# Mutating a nanobody against an Acinetobacter TonB domain

The target is the TonB C-terminal domain-containing protein of Acinetobacter tandoii.

Target sequence: MNFFGMIPLTFVFLPFLCTTSVWALKVEQPYTTGLQWKQIPKIDVNNVELGCQDRTINTYIEANEYGEITAVTILKSSGIIDLDKKIISSIKNTSFYPYATSNIYHPIRVTQKFELKLEDSFFMRFFKINPCA

Starting nanobody, numbered sequentially along the chain: QVQLVESGGGLAQAGGSLRLSCAASGRTSSLKVMAWFRQPPGKEREFVAAGLVEAPPTYYADSVKGRFTISRDNAKNTVYLQMNSLKPEDTAVYYCAASLSLYMEVRELYDYWGQGTQVTVSS

A model of the two together, with the target as the first chain:
Amino acid sequence: MNFFGMIPLTFVFLPFLCTTSVWALKVEQPYTTGLQWKQIPKIDVNNVELGCQDRTINTYIEANEYGEITAVTILKSSGIIDLDKKIISSIKNTSFYPYATSNIYHPIRVTQKFELKLEDSFFMRFFKINPCA
Amino acid sequence: QVQLVESGGGLAQAGGSLRLSCAASGRTSSLKVMAWFRQPPGKEREFVAAGLVEAPPTYYADSVKGRFTISRDNAKNTVYLQMNSLKPEDTAVYYCAASLSLYMEVRELYDYWGQGTQVTVSS
Repeated sequence: MNFFGMIPLTFVFLPFLCTTSVWALKVEQPYTTGLQWKQIPKIDVNNVELGCQDRTINTYIEANEYGEITAVTILKSSGIIDLDKKIISSIKNTSFYPYATSNIYHPIRVTQKFELKLEDSFFMRFFKINPCA
Repeated sequence: QVQLVESGGGLAQAGGSLRLSCAASGRTSSLKVMAWFRQPPGKEREFVAAGLVEAPPTYYADSVKGRFTISRDNAKNTVYLQMNSLKPEDTAVYYCAASLSLYMEVRELYDYWGQGTQVTVSS
């Protein structure tokens, strides 16, 4: 019984494993000194993790001459310690571009404010699935 | 185990100055942050100022920013609070505190506390 190369594999890949990111994340500008993130920290949180409230966290970030992050100090907590820990982890997963003046590379010390906004998407409103309501 | 002892409290006139000291003793090598808190009459203990033990950064409550300065003498394991332009609302018991963690404002994360020193500012 010959099968004429008919492969009935028609699965459109529908499952998407990506979690919803917090799109209202606002990072205050660090560029008054020419400082740049290699990648802006990604903080994936949902409305329940925010405690159904917009959150702000003030941090102090230290990095070495290579832009590698060496310490994160919480100046003002988000109000949720587990959220603070998640933010610290996200910061430590990135780095800065090296910073130099007159061809001398310096350690980096910067304050960074993060603002995390509740998600209120059309999908959540339409299906009435906002757990904060 | 760490022990913290405050000194320098007392009476001041509005617009005057006071300097508080906090001496730390015992196993101080693990400390990350030293801070001042205060408890006004009938109110909860509130954050005033903090600084890293091993680095320069400091953080201040909005109500004292520009008037108070936290500083440190590492050779003496002592932190200071210079309080200028004092107001009657600065009247409180001032507490020195120290933390093993890198949090400045969160009262519940401070591991060691002093006995407190009274500051009274008359109008």

Every structure and binding outcome here comes from computation, and none has been measured.

Candidate 1. The nanobody takes L102Q and Y103W in CDR3. L102 packs on target T73 and makes a backbone hydrogen bond with I74, while Y103 lies against I74, I81 and D84. With these mutations, the binder likely ranks above the starting design. Q102 keeps the leucine's contacts and adds a hydrogen bond to T73. W103 keeps the tyrosine's, reaches K85 and I88, and hydrogen-bonds to D84. The larger indole plausibly fills more of the space between strand and helix, though this candidate cannot divide the credit. Both mutations carry forward.

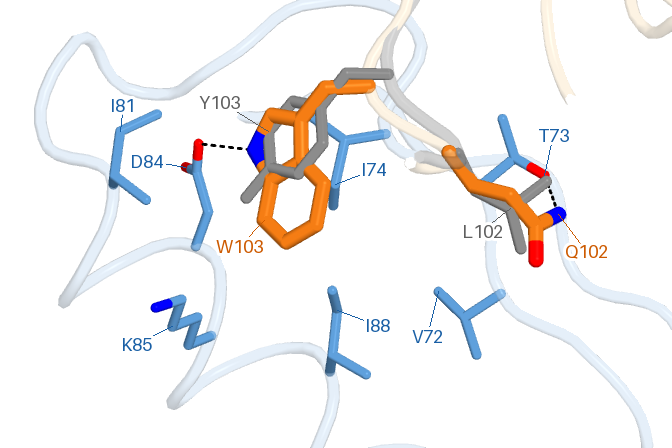
Y103W and L102Q beside target T73, I74, D84 and I88, with old side chains gray, new ones orange and target residues blue. Only one of the repeated predictions is pictured each time, with dashes for its possible hydrogen bonds; the discussion ignores those that don't recur across predictions.

Candidate 2. L52I alters a CDR2 residue resting on target Y60 and T73, and V106I a CDR3 residue touching I81. Against the best design so far, this variant is predicted to bind much more weakly. I52 keeps the same partners and I106 adds S77, but Q102 loses its hydrogen bond to T73, W103 leaves I81, and M104 leaves T73. The reshaped side chains may nudge CDR3 out of place, so neither is kept.

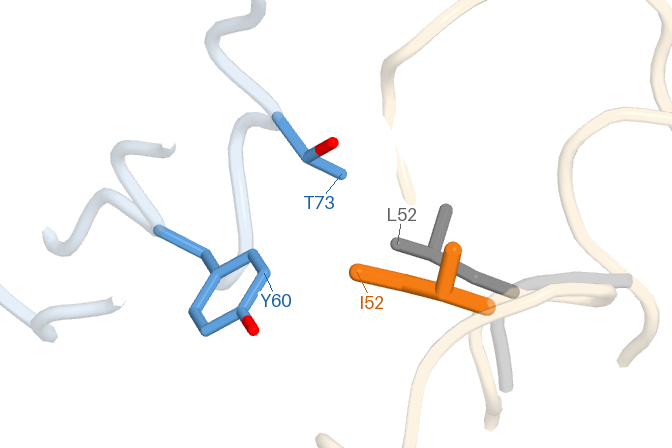
L52I with target Y60 and T73.

Candidate 3. Y59F removes the hydroxyl from a CDR2 tyrosine that lies on target L75 and K76. This is probably a far worse binder, and the tyrosine stays. No reliable complex emerges. The hydroxyl has no modelled hydrogen bond to the target, so the contacts do not explain the loss.

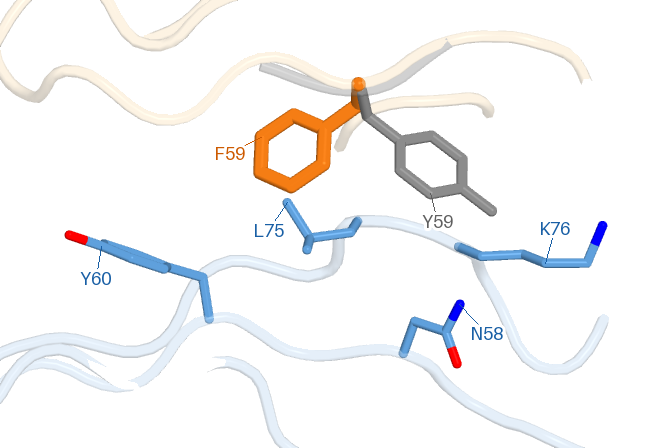
Y59F overlaid on the earlier pose, near target L75 and K76.

Candidate 4. Q102H and E105Y both fall in CDR3, where Q102 bonds to target T73 and I74, and E105 packs on K76 and forms a salt bridge with it. Predicted binding drops sharply, and the pair is discarded. The binder cannot be placed with confidence. Tyrosine has no negative charge to offer the lysine, which may matter, but the histidine could also be responsible.

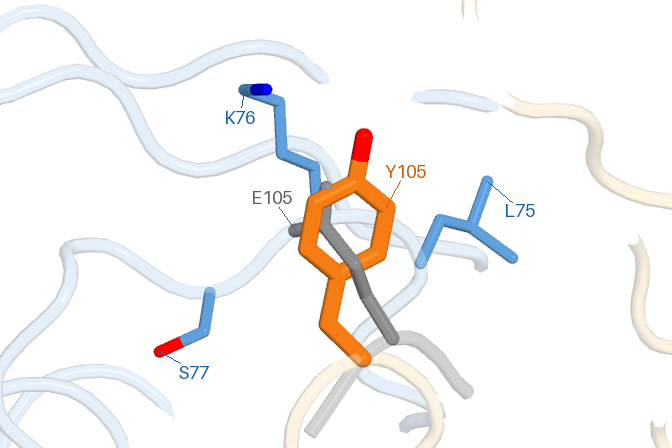
E105Y overlaid on the earlier pose, near target L75, K76 and S77.

Candidate 5. P57I replaces a CDR2 proline touching target Y60, and E105R replaces the glutamate paired with K76. By the model's reckoning, this is a much weaker binder than the best design so far, which stands. Its position on the target is uncertain. Arginine would put a positive charge beside the lysine, a plausible penalty, although the effect of P57I cannot be separated out.

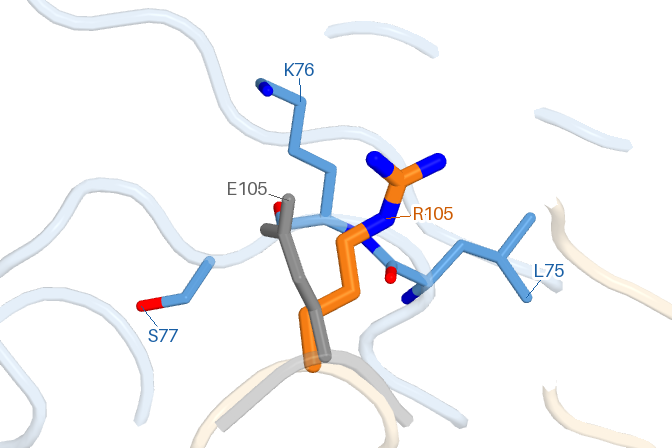
E105R overlaid on the earlier pose, near target K76 and S77.

Candidate 6. L52Y changes the leucine on target Y60 and T73, and Q102G changes the glutamine that meets T73 and I74. The modelled association seems to deteriorate badly, so both are set aside. There is no dependable structure to inspect. Tyrosine may crowd the target's strands, while glycine gives up side-chain packing and may loosen the backbone that bonds to I74.

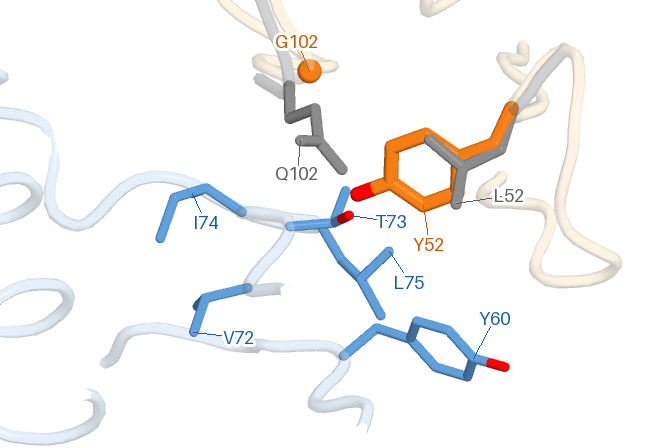
L52Y and Q102G overlaid on the earlier pose, near target Y60, T73 and I74.

Candidate 7. Next come W103I and L109I in CDR3. W103 spans target I74 and the helix from I81 to I88, whereas L109 only grazes I81. The binder likely ranks below the best design so far. I103 retains just I74 and I88, losing the D84 hydrogen bond, and I109 merely brushes I81 and K85. The reduced coverage at 103 is the likelier cause, and neither mutation goes forward.

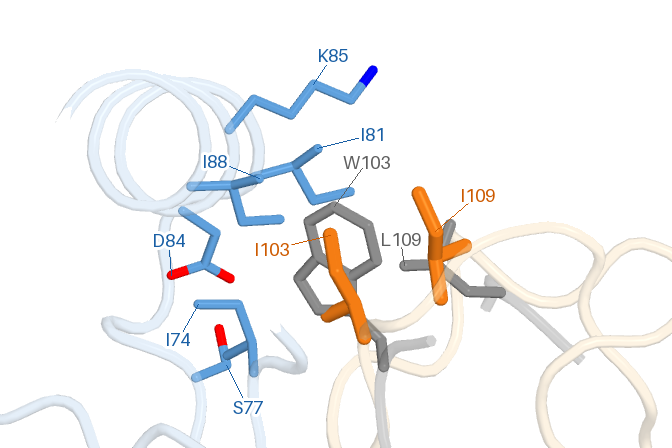
W103I and L109I with target I74, I81, D84, K85 and I88.

Candidate 8. Y59F, at the residue on target L75 and K76, now accompanies W103E, at the residue between I74 and the helix. The variant is expected to bind far more weakly than the best design so far and is dropped. It has no trustworthy pose. Glutamate should suit neither the isoleucines nor acidic D84, but Y59F alone already causes a loss of this kind, so little is learned about 103.

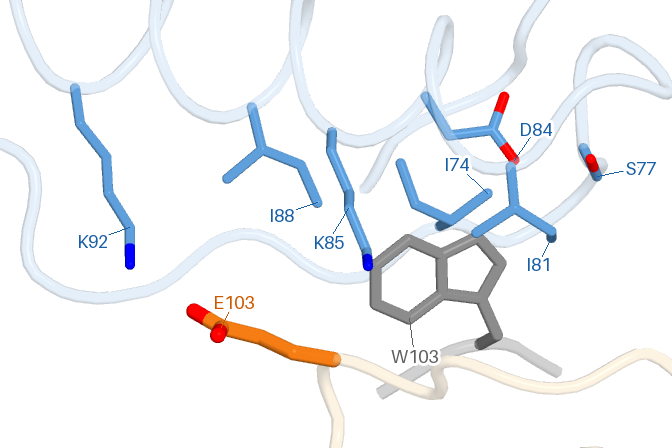
W103E overlaid on the earlier pose, near target I74, I81, D84 and I88.

Candidate 9. Q102N shortens the side chain bonded to target T73, and E105I replaces the partner of K76. The result is probably a much poorer binder, and it is not retained. The prediction settles on no convincing arrangement. Asparagine may pack less well on T73, and isoleucine cannot pair with a lysine's charge; either could contribute.

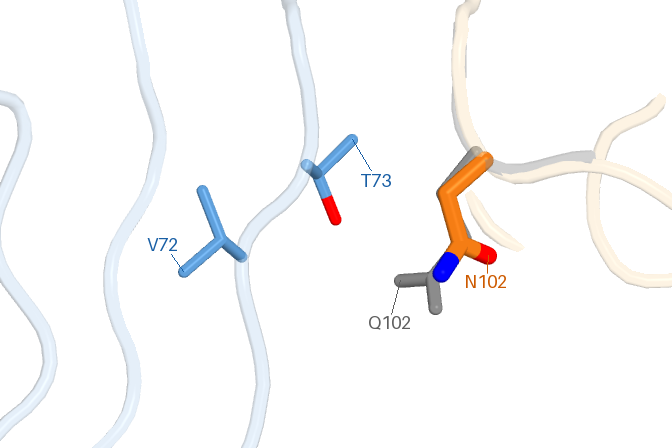
Q102N overlaid on the earlier pose, near target V72 and T73.

Candidate 10. Y59W changes the ring on target L75 and K76, and W103V the ring covering I74 and the helix. Binding is, tentatively, greatly reduced in the prediction. W59 keeps the tyrosine's partners, adds N58 and hydrogen-bonds to the L75 backbone, but V103 touches only I74. As with isoleucine, a smaller residue at 103 probably leaves too much helix uncovered. Both are discarded, with the worth of W59 itself unresolved.

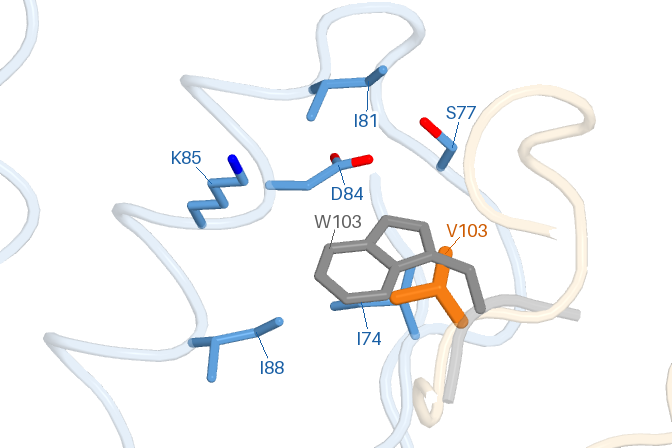
W103V with target I74, I81, D84, K85 and I88.

Candidate 11. P57F changes the CDR2 proline whose only partner is target Y60. By the model's reckoning, the variant is a stronger binder than the best design so far. F57 stays on Y60 and extends to L75 and T111. Nearby, the binder's E105 gains a backbone hydrogen bond with L75, while Y59 slips off K76. The phenyl ring probably covers a largely nonpolar patch of sheet beyond proline's reach. P57F carries forward.

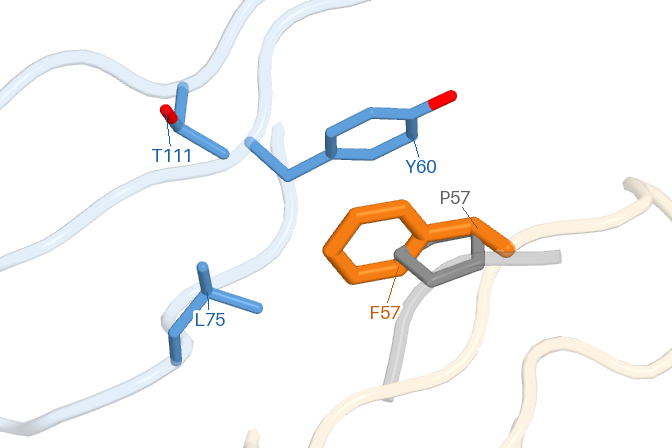
P57F with target Y60, L75 and T111.

Candidate 12. F57M replaces the ring on target Y60, L75 and T111, and E105P replaces the residue that packs on K76 and bonds to the L75 backbone. The predicted association seems to weaken severely, and neither is adopted. The binding geometry is no longer well defined. Proline lacks a backbone NH and may disrupt the pairing with the target strand, while flexible methionine may fit the sheet less well than a flat ring.

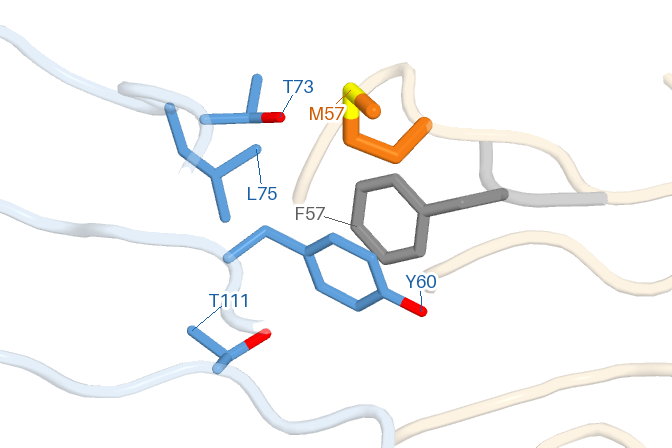
F57M with target Y60, L75 and T111.

Candidate 13. Y59P alters the tyrosine on target L75, and L109E the leucine at the fringe of I81. The binder likely ranks far below the best design so far, which is retained. No credible docking is found. Proline removes the aromatic ring and could distort the binder's backbone, though a new charge near nonpolar I81 may also cost something.

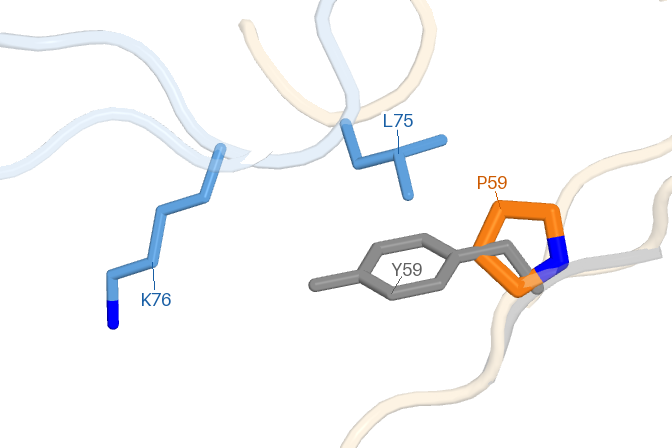
Y59P overlaid on the earlier pose, near target L75 and K76.

Candidate 14. L52V and F57Y change the CDR2 residues that share target Y60, with F57 also on L75 and T111. Compared with the best design so far, the variant is predicted to bind much less tightly and is left behind. Its pose is too uncertain to interpret. Valine may fall short of Y60, or the added hydroxyl may sit poorly against the sheet.

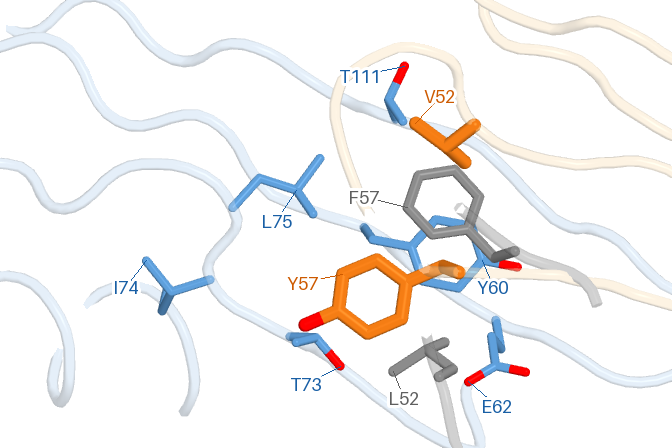
F57Y and L52V with target Y60, L75 and T111.

Candidate 15. Q102L restores the original leucine where glutamine packs on target T73 and hydrogen-bonds to it. This is probably a neutral change for binding, and Q102 stays. L102 loses the side-chain hydrogen bond but keeps the packing and the backbone bond to I74. That side-chain bond therefore seems dispensable, which suggests that Y103W supplied most of the gain in candidate 1.

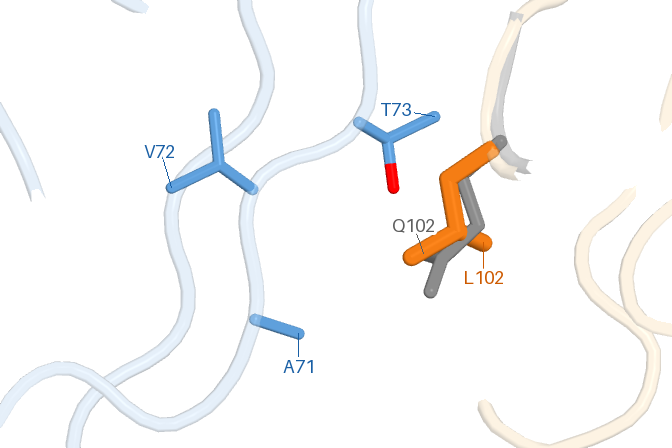
Q102L with target A71, V72 and T73.

The best design overall is candidate 11, carrying P57F, L102Q and Y103W. It has a confidently modelled interface and is predicted to bind far better than the starting nanobody.

Final sequence: QVQLVESGGGLAQAGGSLRLSCAASGRTSSLKVMAWFRQPPGKEREFVAAGLVEAPFTYYADSVKGRFTISRDNAKNTVYLQMNSLKPEDTAVYYCAASLSQWMEVRELYDYWGQGTQVTVSS

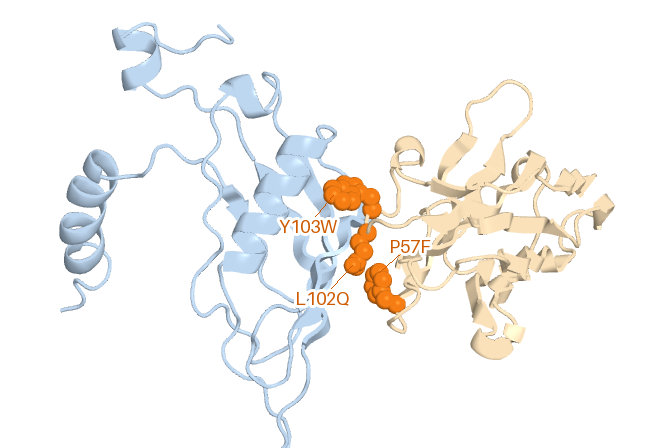
The final complex, with the target pale blue, the binder pale orange and the side chains that differ from the start as orange spheres.

The predictions favor a binder that pairs with the target's T73 to K76 strand and sets an aromatic ring on either side. Binder residues 102, 104 and 105 supply backbone hydrogen bonds to I74 and L75, with M104 also packing on T73 and L75. On the helix side, position 103 does best with tryptophan, large enough to cover I74 through I88 and able to donate a hydrogen bond to D84. On the sheet side, position 57 favors phenylalanine over target Y60, L75 and T111. Position 102 accepts glutamine or leucine against T73.

The predictions also favor keeping the binder's Y59 on L75, L52 on Y60, E105 beside K76 and V106 on I81. They argue against removing the Y59 hydroxyl, shrinking 103, placing a positive charge near K76, or putting glycine or proline in the paired stretch of CDR3. Of these warnings, only the one about Y59 rests on an isolated mutation; the rest are inferred from mutations made in pairs.